# Designing a minibinder against an archaeal endonuclease

A valine on a loop of the target, an archaeal endonuclease, sat surrounded by side chains of a 65-residue minibinder. Just before it in the target chain ran an arginine-rich helix.

Target sequence: MKGVYCLVIELKGGMDVSVGCLGVLGFRKGFYVYVGSALNSLESRVGRHLRVEKKRFWHIDYLLEHAVVVDVVYAESSGRVECGIAERINRKLMPIPGFGCSDCGCGSHLFYSSGIEEAKEAIKEAFTGVGLKPQTTIFKASL

Starting binder: QPLPLPPYRFLQRVLERVDRAQARGTDADGADDADDAAGGPRHVTPASLENYRRLQEVLRQPPAQ

Predicted structure:
Amino acid sequence: MKGVYCLVIELKGGMDVSVGCLGVLGFRKGFYVYVGSALNSLESRVGRHLRVEKKRFWHIDYLLEHAVVVDVVYAESSGRVECGIAERINRKLMPIPGFGCSDCGCGSHLFYSSGIEEAKEAIKEAFTGVGLKPQTTIFKASL
Amino acid sequence: QPLPLPPYRFLQRVLERVDRAQARGTDADGADDADDAAGGPRHVTPASLENYRRLQEVLRQPPAQ
Repeated sequence: MKGVYCLVIELKGGMDVSVGCLGVLGFRKGFYVYVGSALNSLESRVGRHLRVEKKRFWHIDYLLEHAVVVDVVYAESSGRVECGIAERINRKLMPIPGFGCSDCGCGSHLFYSSGIEEAKEAIKEAFTGVGLKPQTTIFKASL
Repeated sequence: QPLPLPPYRFLQRVLERVDRAQARGTDADGADDADDAAGGPRHVTPASLENYRRLQEVLRQPPAQ
């Protein structure tokens, strides 16, 4: 399916990460929201983020070498809503400036939150704000 | 209009794509992933292994409400 997604990512300890051409960025312990889209397949794009072996191509690839995905939120969409979602999340969460921004006018596609519920709420409000019904996957911590 | 794909079914399709890609080294069946075009070495890290393990774990224990 085509559409838009967010990854909720946990970094369990603060560290510096080399992020391609952005250079070395400092990341705090906590949660990060990454906004992306898929023109052909959400399943393949999300799968690429979650596979064991992958190349360092997008900025997010560098962060995911050190951090784990704890939730995926997605919606099917034929429209260009990625930047609209990122802008709405930016109203509530601290941006990582320039992250994931190639040819769009957005300031960032990666955002920091100190709490997972804050991150999930910001995502839900952003999807709703662009007229989408978000579907959440339950990446629950181990029982 | 088709009904939204249930999240558990979505993750099943995600895992199928991950397993297919890892078995072939790329998304051989209609690859649309930009990293296949970019070239360069592939990397495995403790975090990438954990991400894959979490995906498998979620699908072994479907969410109970």

All structures and binding changes described here were computed, and none was observed in an experiment.

That valine was target Val52. The binder's first helix lay along target Leu42 to Gly47, its acidic middle segment faced target Arg48 and Arg51, and its third helix reached target Leu50, Val68 and Phe139.

## 1. F10D/A47L

With F10D/A47L applied, predicted binding fell sharply. Binder Phe10 had nestled against target Met1, Leu42, Glu43, Val46 and Tyr74, and binder Ala47 against target His66 and Ala67. The variant could not be placed reliably. Aspartate probably suited that largely nonpolar patch poorly, although the larger leucine may also have interfered.

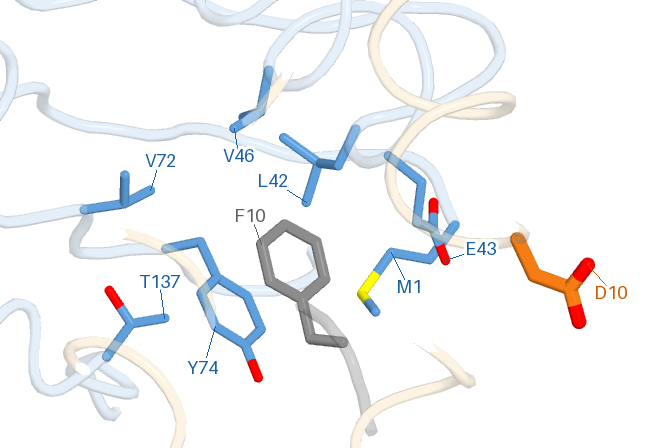
F10D overlaid on the earlier pose, with the old side chain gray, the new one orange, and target residues including Leu42, Glu43 and Tyr74 blue. Only one of the repeated predictions is pictured each time, with dashes for its possible hydrogen bonds; only those that persist from model to model count as bonds in the text.

## 2. F10Q/S48D

F10Q/S48D appeared highly detrimental to modelled binding, and no dependable pose emerged. Glutamine removed the aromatic ring, while aspartate replaced binder Ser48, which had hydrogen-bonded to the backbone of target Val52. Either loss could have been responsible.

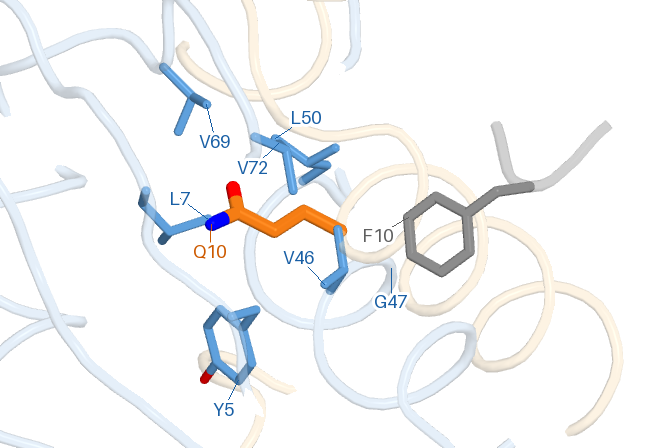
F10Q overlaid on the earlier pose, with target Val46, Leu50 and Val72.

## 3. V18E/P41Y

When introduced into this binder, V18E/P41Y severely impaired predicted binding. Binder Val18 had rested on target Gly47 and Arg51, whereas binder Pro41 only grazed target Lys54 and Lys55. The new arrangement was uncertain, but glutamate may have fitted badly where the helices met.

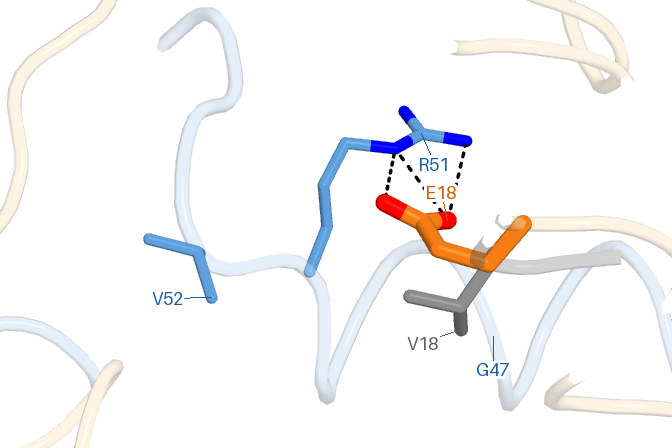
V18E with target Gly47, Arg51 and Val52.

## 4. V18Q/P41D

The V18Q/P41D variant, built from the starting design, was predicted to be much the weaker binder. It too lacked a reliable pose, despite a neutral residue at binder position 18. Losing valine's compact packing or proline's restraint on the loop could explain both results.

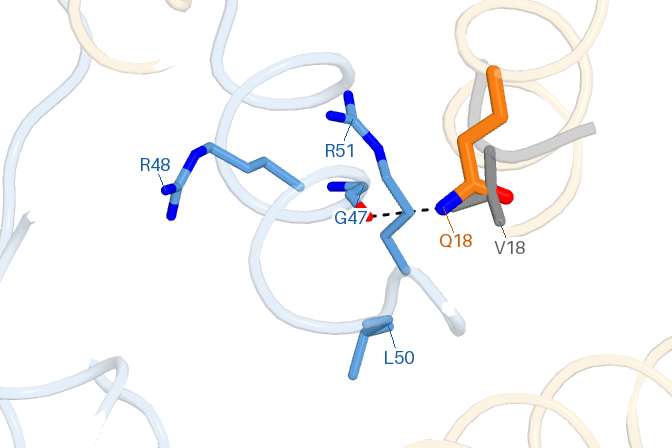
V18Q with target Gly47, Arg48, Leu50 and Arg51.

## 5. D33G/V58A

For D33G/V58A, the prediction was that binding held. Binder Asp33 gave up salt bridges to target Arg48 and Arg51, and binder residue 58 no longer reached target Phe139. These contacts seemed dispensable here, but the starting design was kept.

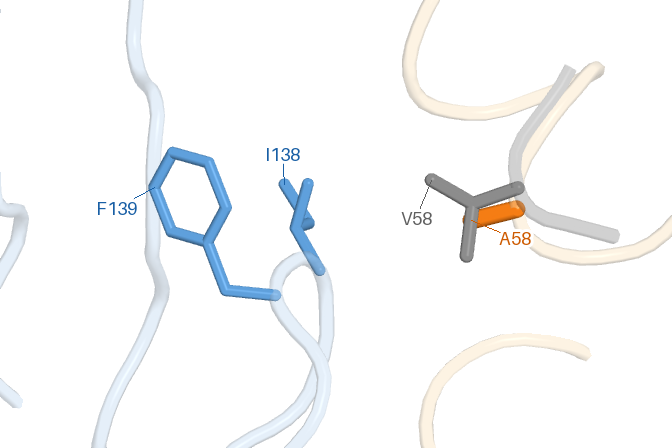
V58A with target Ile138 and Phe139.

## 6. D33G/H43R

With D33G/H43R applied, computed binding was maintained. The binder again lost its Asp33 salt bridges. Its Arg43 kept the backbone hydrogen bond to target Lys54 and paired with target Glu65, but lay near the positive target Arg56. Gains and losses may have cancelled, and neither mutation was retained.

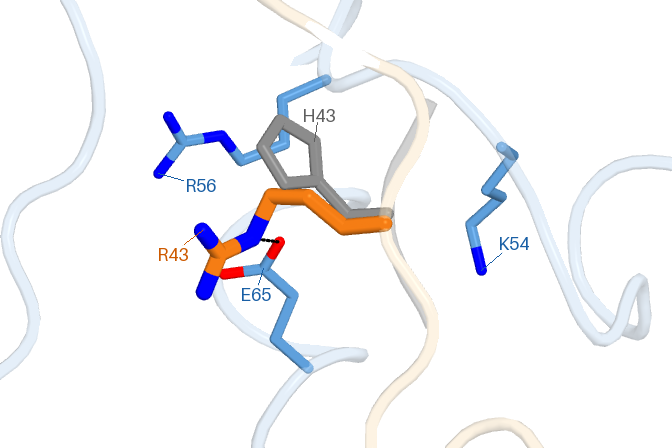
H43R with target Lys54, Arg56 and Glu65.

## 7. D32N/D35E

D32N/D35E appeared beneficial to predicted binding. Binder residue 32 left target Asn40 to hydrogen-bond with target Arg45 and the Ser44 backbone. Binder residue 35 exchanged salt bridges with target Arg48 and Arg51 for one with Arg45, and hydrogen-bonded to target Trp58. Binder Asp29 also gained hydrogen bonds to target Ser41 and Ser44.

Together, the mutations seemed to reseat the middle segment in a better polar network. This became the best design so far.

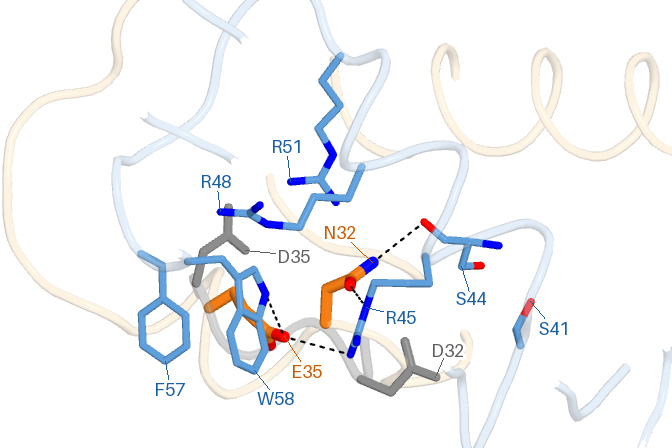
D32N/D35E with target Ser44, Arg45, Arg48 and Trp58.

## 8. D27P

Introduced into this new binder, D27P impaired modelled binding. Binder Asp27 had touched target Ser44 and formed a salt bridge with target Arg51, while proline made no lasting contact. Hydrogen bonds from binder Asp29 and Ala31 vanished too, suggesting that proline disturbed the loop as well as removing a charge.

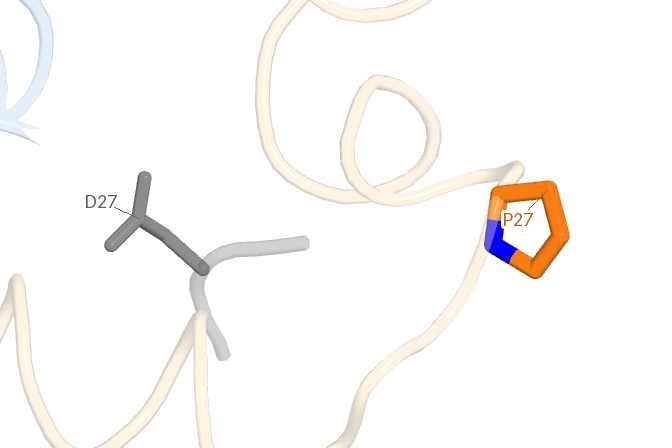
D27P with the old binder overlaid on the new pose and no target residue near enough to draw.

## 9. R54L/V58M

Built from the best design so far, R54L/V58M was the weaker binder in the prediction. Binder Arg54 had lain against target Val68 and Phe139, but leucine hardly reached the target. Binder Met58 kept valine's partners, while binder Leu55 lost target Leu50. The third helix may have sat less snugly.

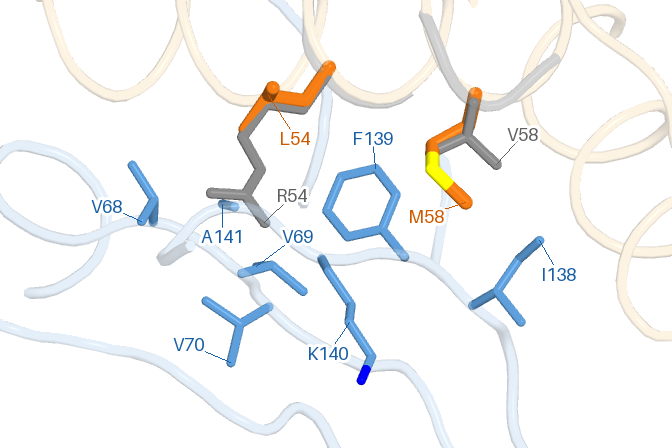
R54L/V58M with target Val68, Ile138 and Phe139.

## 10. R13M

The computed consequence of R13M was that binding worsened. Methionine still touched target Glu43 but could not replace the salt bridge made by binder Arg13. Charge pairing therefore probably mattered, although hydrogen bonds in the binder's middle loop were lost as well.

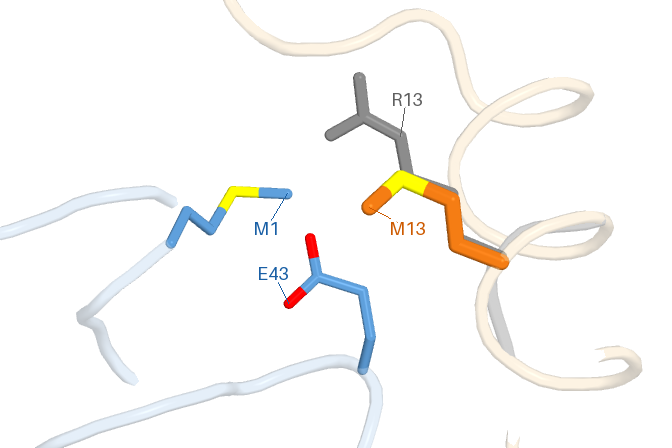
R13M with target Met1 and Glu43.

## 11. P41D/N51V

With P41D/N51V applied, expected binding was greatly reduced, leaving no trustworthy pose. Binder Asn51 had hydrogen-bonded to the backbone of target Ala67 and Val69, which a valine side chain cannot do. That was a plausible cause, but binder Pro41 had also been replaced.

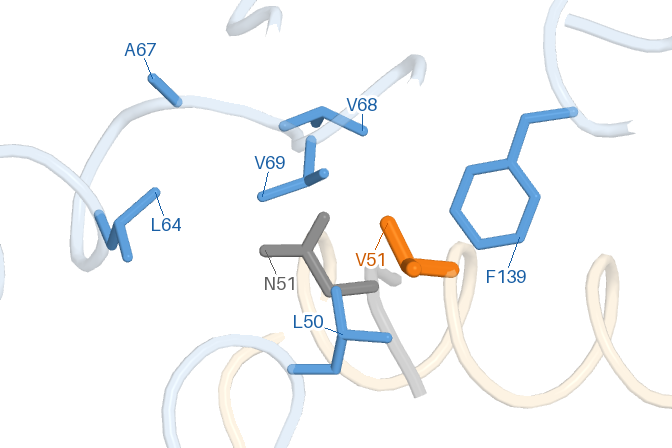
N51V with target Leu50, Ala67, Val68 and Val69.

## 12. R42Y/V58M

R42Y/V58M appeared strongly detrimental to predicted binding. Binder Tyr42 still lay along target Glu53, Lys54 and Lys55, and binder Met58 still met target Ile138 and Phe139, so local contacts did not explain the drop. The cost may have arisen elsewhere, as binder Asp27 lost its salt bridge and Asp29 its hydrogen bonds.

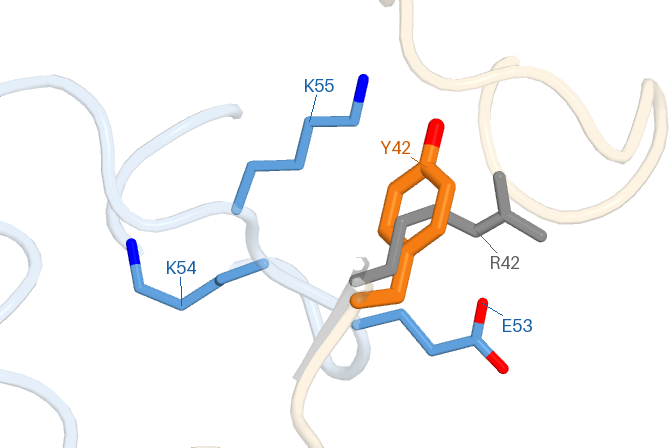
R42Y with target Glu53, Lys54 and Lys55.

## 13. F10M/V44Y

When introduced, F10M/V44Y badly impaired computed binding, and the binder's placement became uncertain. Methionine kept the nonpolar character of binder Phe10 without its flat ring. Tyrosine added bulk where binder Val44 had met target Val52 and Glu53. Either change in shape might have spoiled the fit.

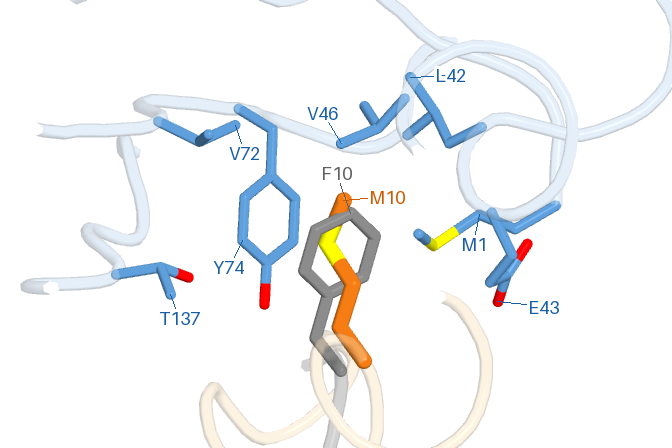
F10M with target Met1, Leu42, Val46 and Tyr74.

## 14. F10Y/R42V

The F10Y/R42V variant was modelled as a far weaker binder than the best design so far, with no convincing pose. It added a hydroxyl to binder Phe10 and shortened binder Arg42, which had stretched along target Glu53 to Lys55. Their effects could not be separated.

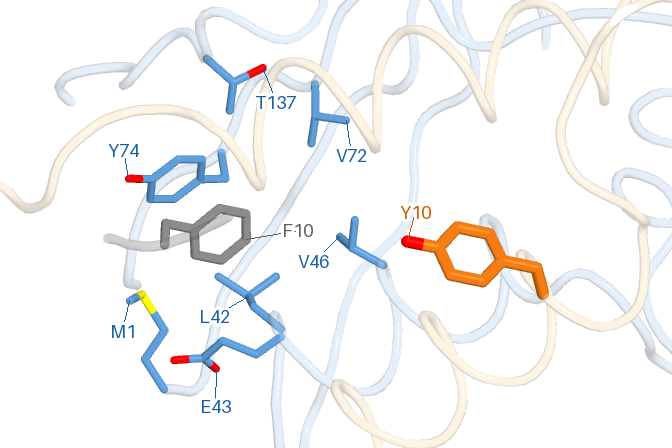
F10Y overlaid on the earlier pose, with target Leu42, Val46 and Tyr74.

## 15. F10Y/R17K

For F10Y/R17K, the prediction was that binding worsened. Binder Tyr10 gained a hydrogen bond to the backbone of target Leu42 but lost contact with target Val46. Binder Lys17 lacked arginine's hydrogen bond to target Ser44, and binder Arg13 lost its salt bridge. The new bond apparently did not repay these losses.

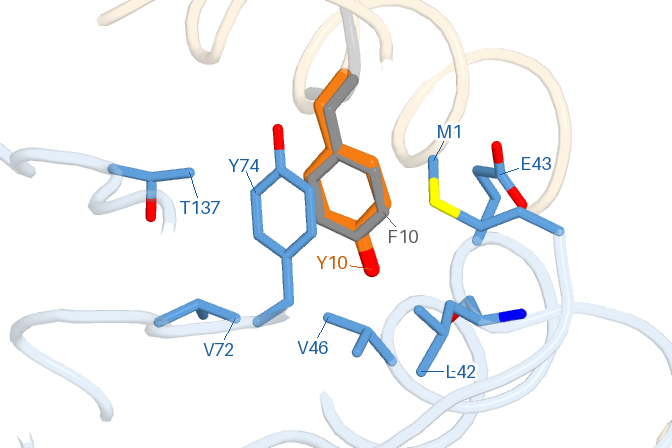
F10Y with target Leu42, Glu43, Val46 and Tyr74.

## 16. D29A/E50Q

With D29A/E50Q applied, modelled binding was reduced. Alanine removed the hydrogen bonds from binder Asp29 to target Ser41 and Ser44, and neighbouring loop contacts went too. Binder Gln50 touched target Val68 as glutamate had, making the loop the likelier, though unproven, source of the decline.

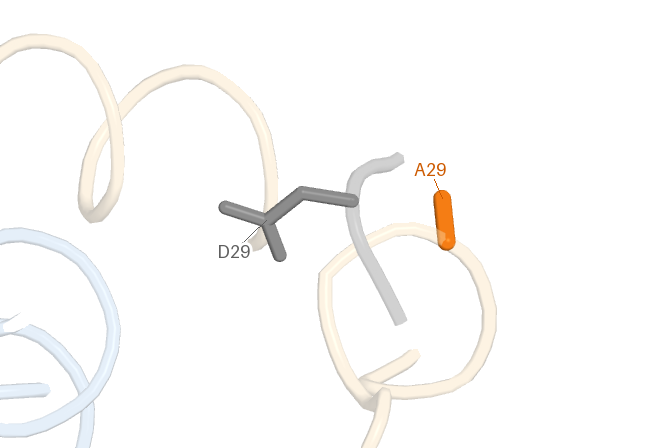
D29A with the old binder overlaid on the new pose and no target residue within drawing range.

## 17. P6E

P6E appeared beneficial to computed binding and was carried forward. Like proline, binder Glu6 only brushed target Tyr74. Nearby, binder Leu3 gained contact with target Thr137, while binder Leu5 and Pro7 lost contacts. Removing proline may have let the N-terminus settle differently, but the contacts gave no clear explanation.

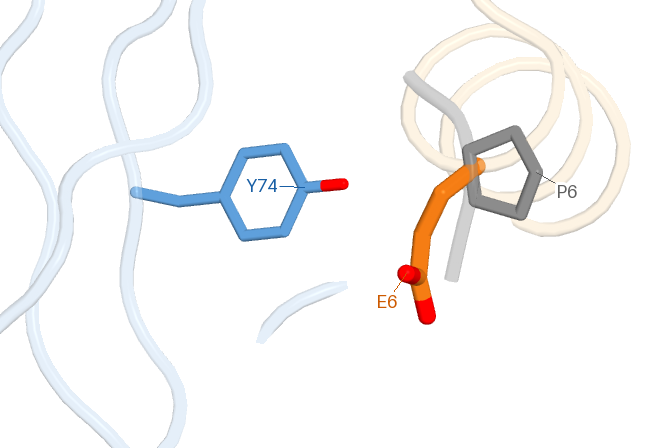
P6E with target Tyr74.

## 18. E35A/L49A

When introduced into this binder, E35A/L49A improved predicted binding, and both mutations were kept. Binder Ala35 lost the salt bridge to target Arg45 but stayed against target Arg48, Phe57 and Trp58, and binder Ala34 gained contact with that phenylalanine. Binder Ala49 largely withdrew from target Val52. Alanine's small size and preference for helices may have helped, though neither mutation was tested alone.

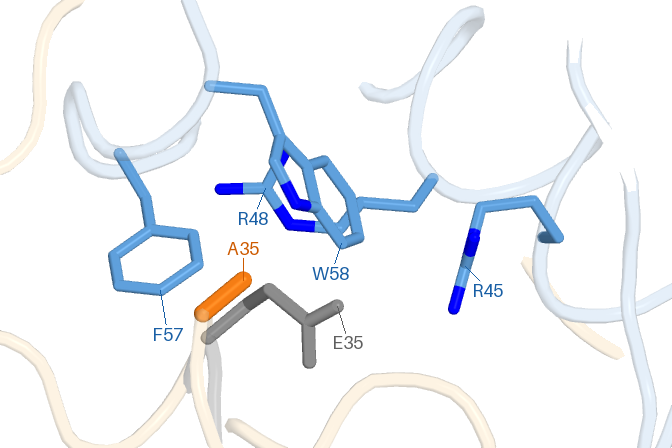
E35A with target Arg45, Arg48, Phe57 and Trp58.

## What this target wants from a binder

The best design overall was variant 18, which carried P6E/D32N/D35A/L49A relative to the start and was predicted to bind far better than it.

Final binder: QPLPLEPYRFLQRVLERVDRAQARGTDADGANDAADAAGGPRHVTPASAENYRRLQEVLRQPPAQ

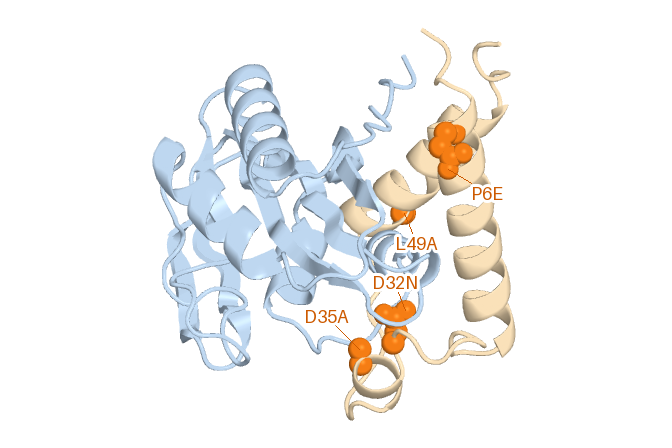
The final complex, with the target pale blue, the binder pale orange and side chains that differ from the start as orange spheres.

In the binder's first helix, the predictions favored Phe10 against the nonpolar patch around target Leu42 and Tyr74, a positive Arg13 opposite target Glu43, and a compact Val18 over target Gly47. Glutamate was preferred to proline at binder position 6.

In the middle segment, they favored short polar side chains: binder Asp27 for target Arg51, binder Asp29 for target Ser41 and Ser44, and binder Asn32 for target Arg45. Alanine sufficed at binder position 35, while binder Asp36 paired with target Arg48 and Arg51 in the final model. Further along, binder Arg42 and Val44 lined the loop bearing target Val52, and binder Ser48 and Asn51 hydrogen-bonded to the target backbone.

The predictions argued against replacing binder Phe10, Val18 or Pro41, removing those bonds to the target backbone, neutralizing binder Arg13, or putting proline at binder position 27. Only the last two were isolated by single mutations, so the others remained inferences from pairs.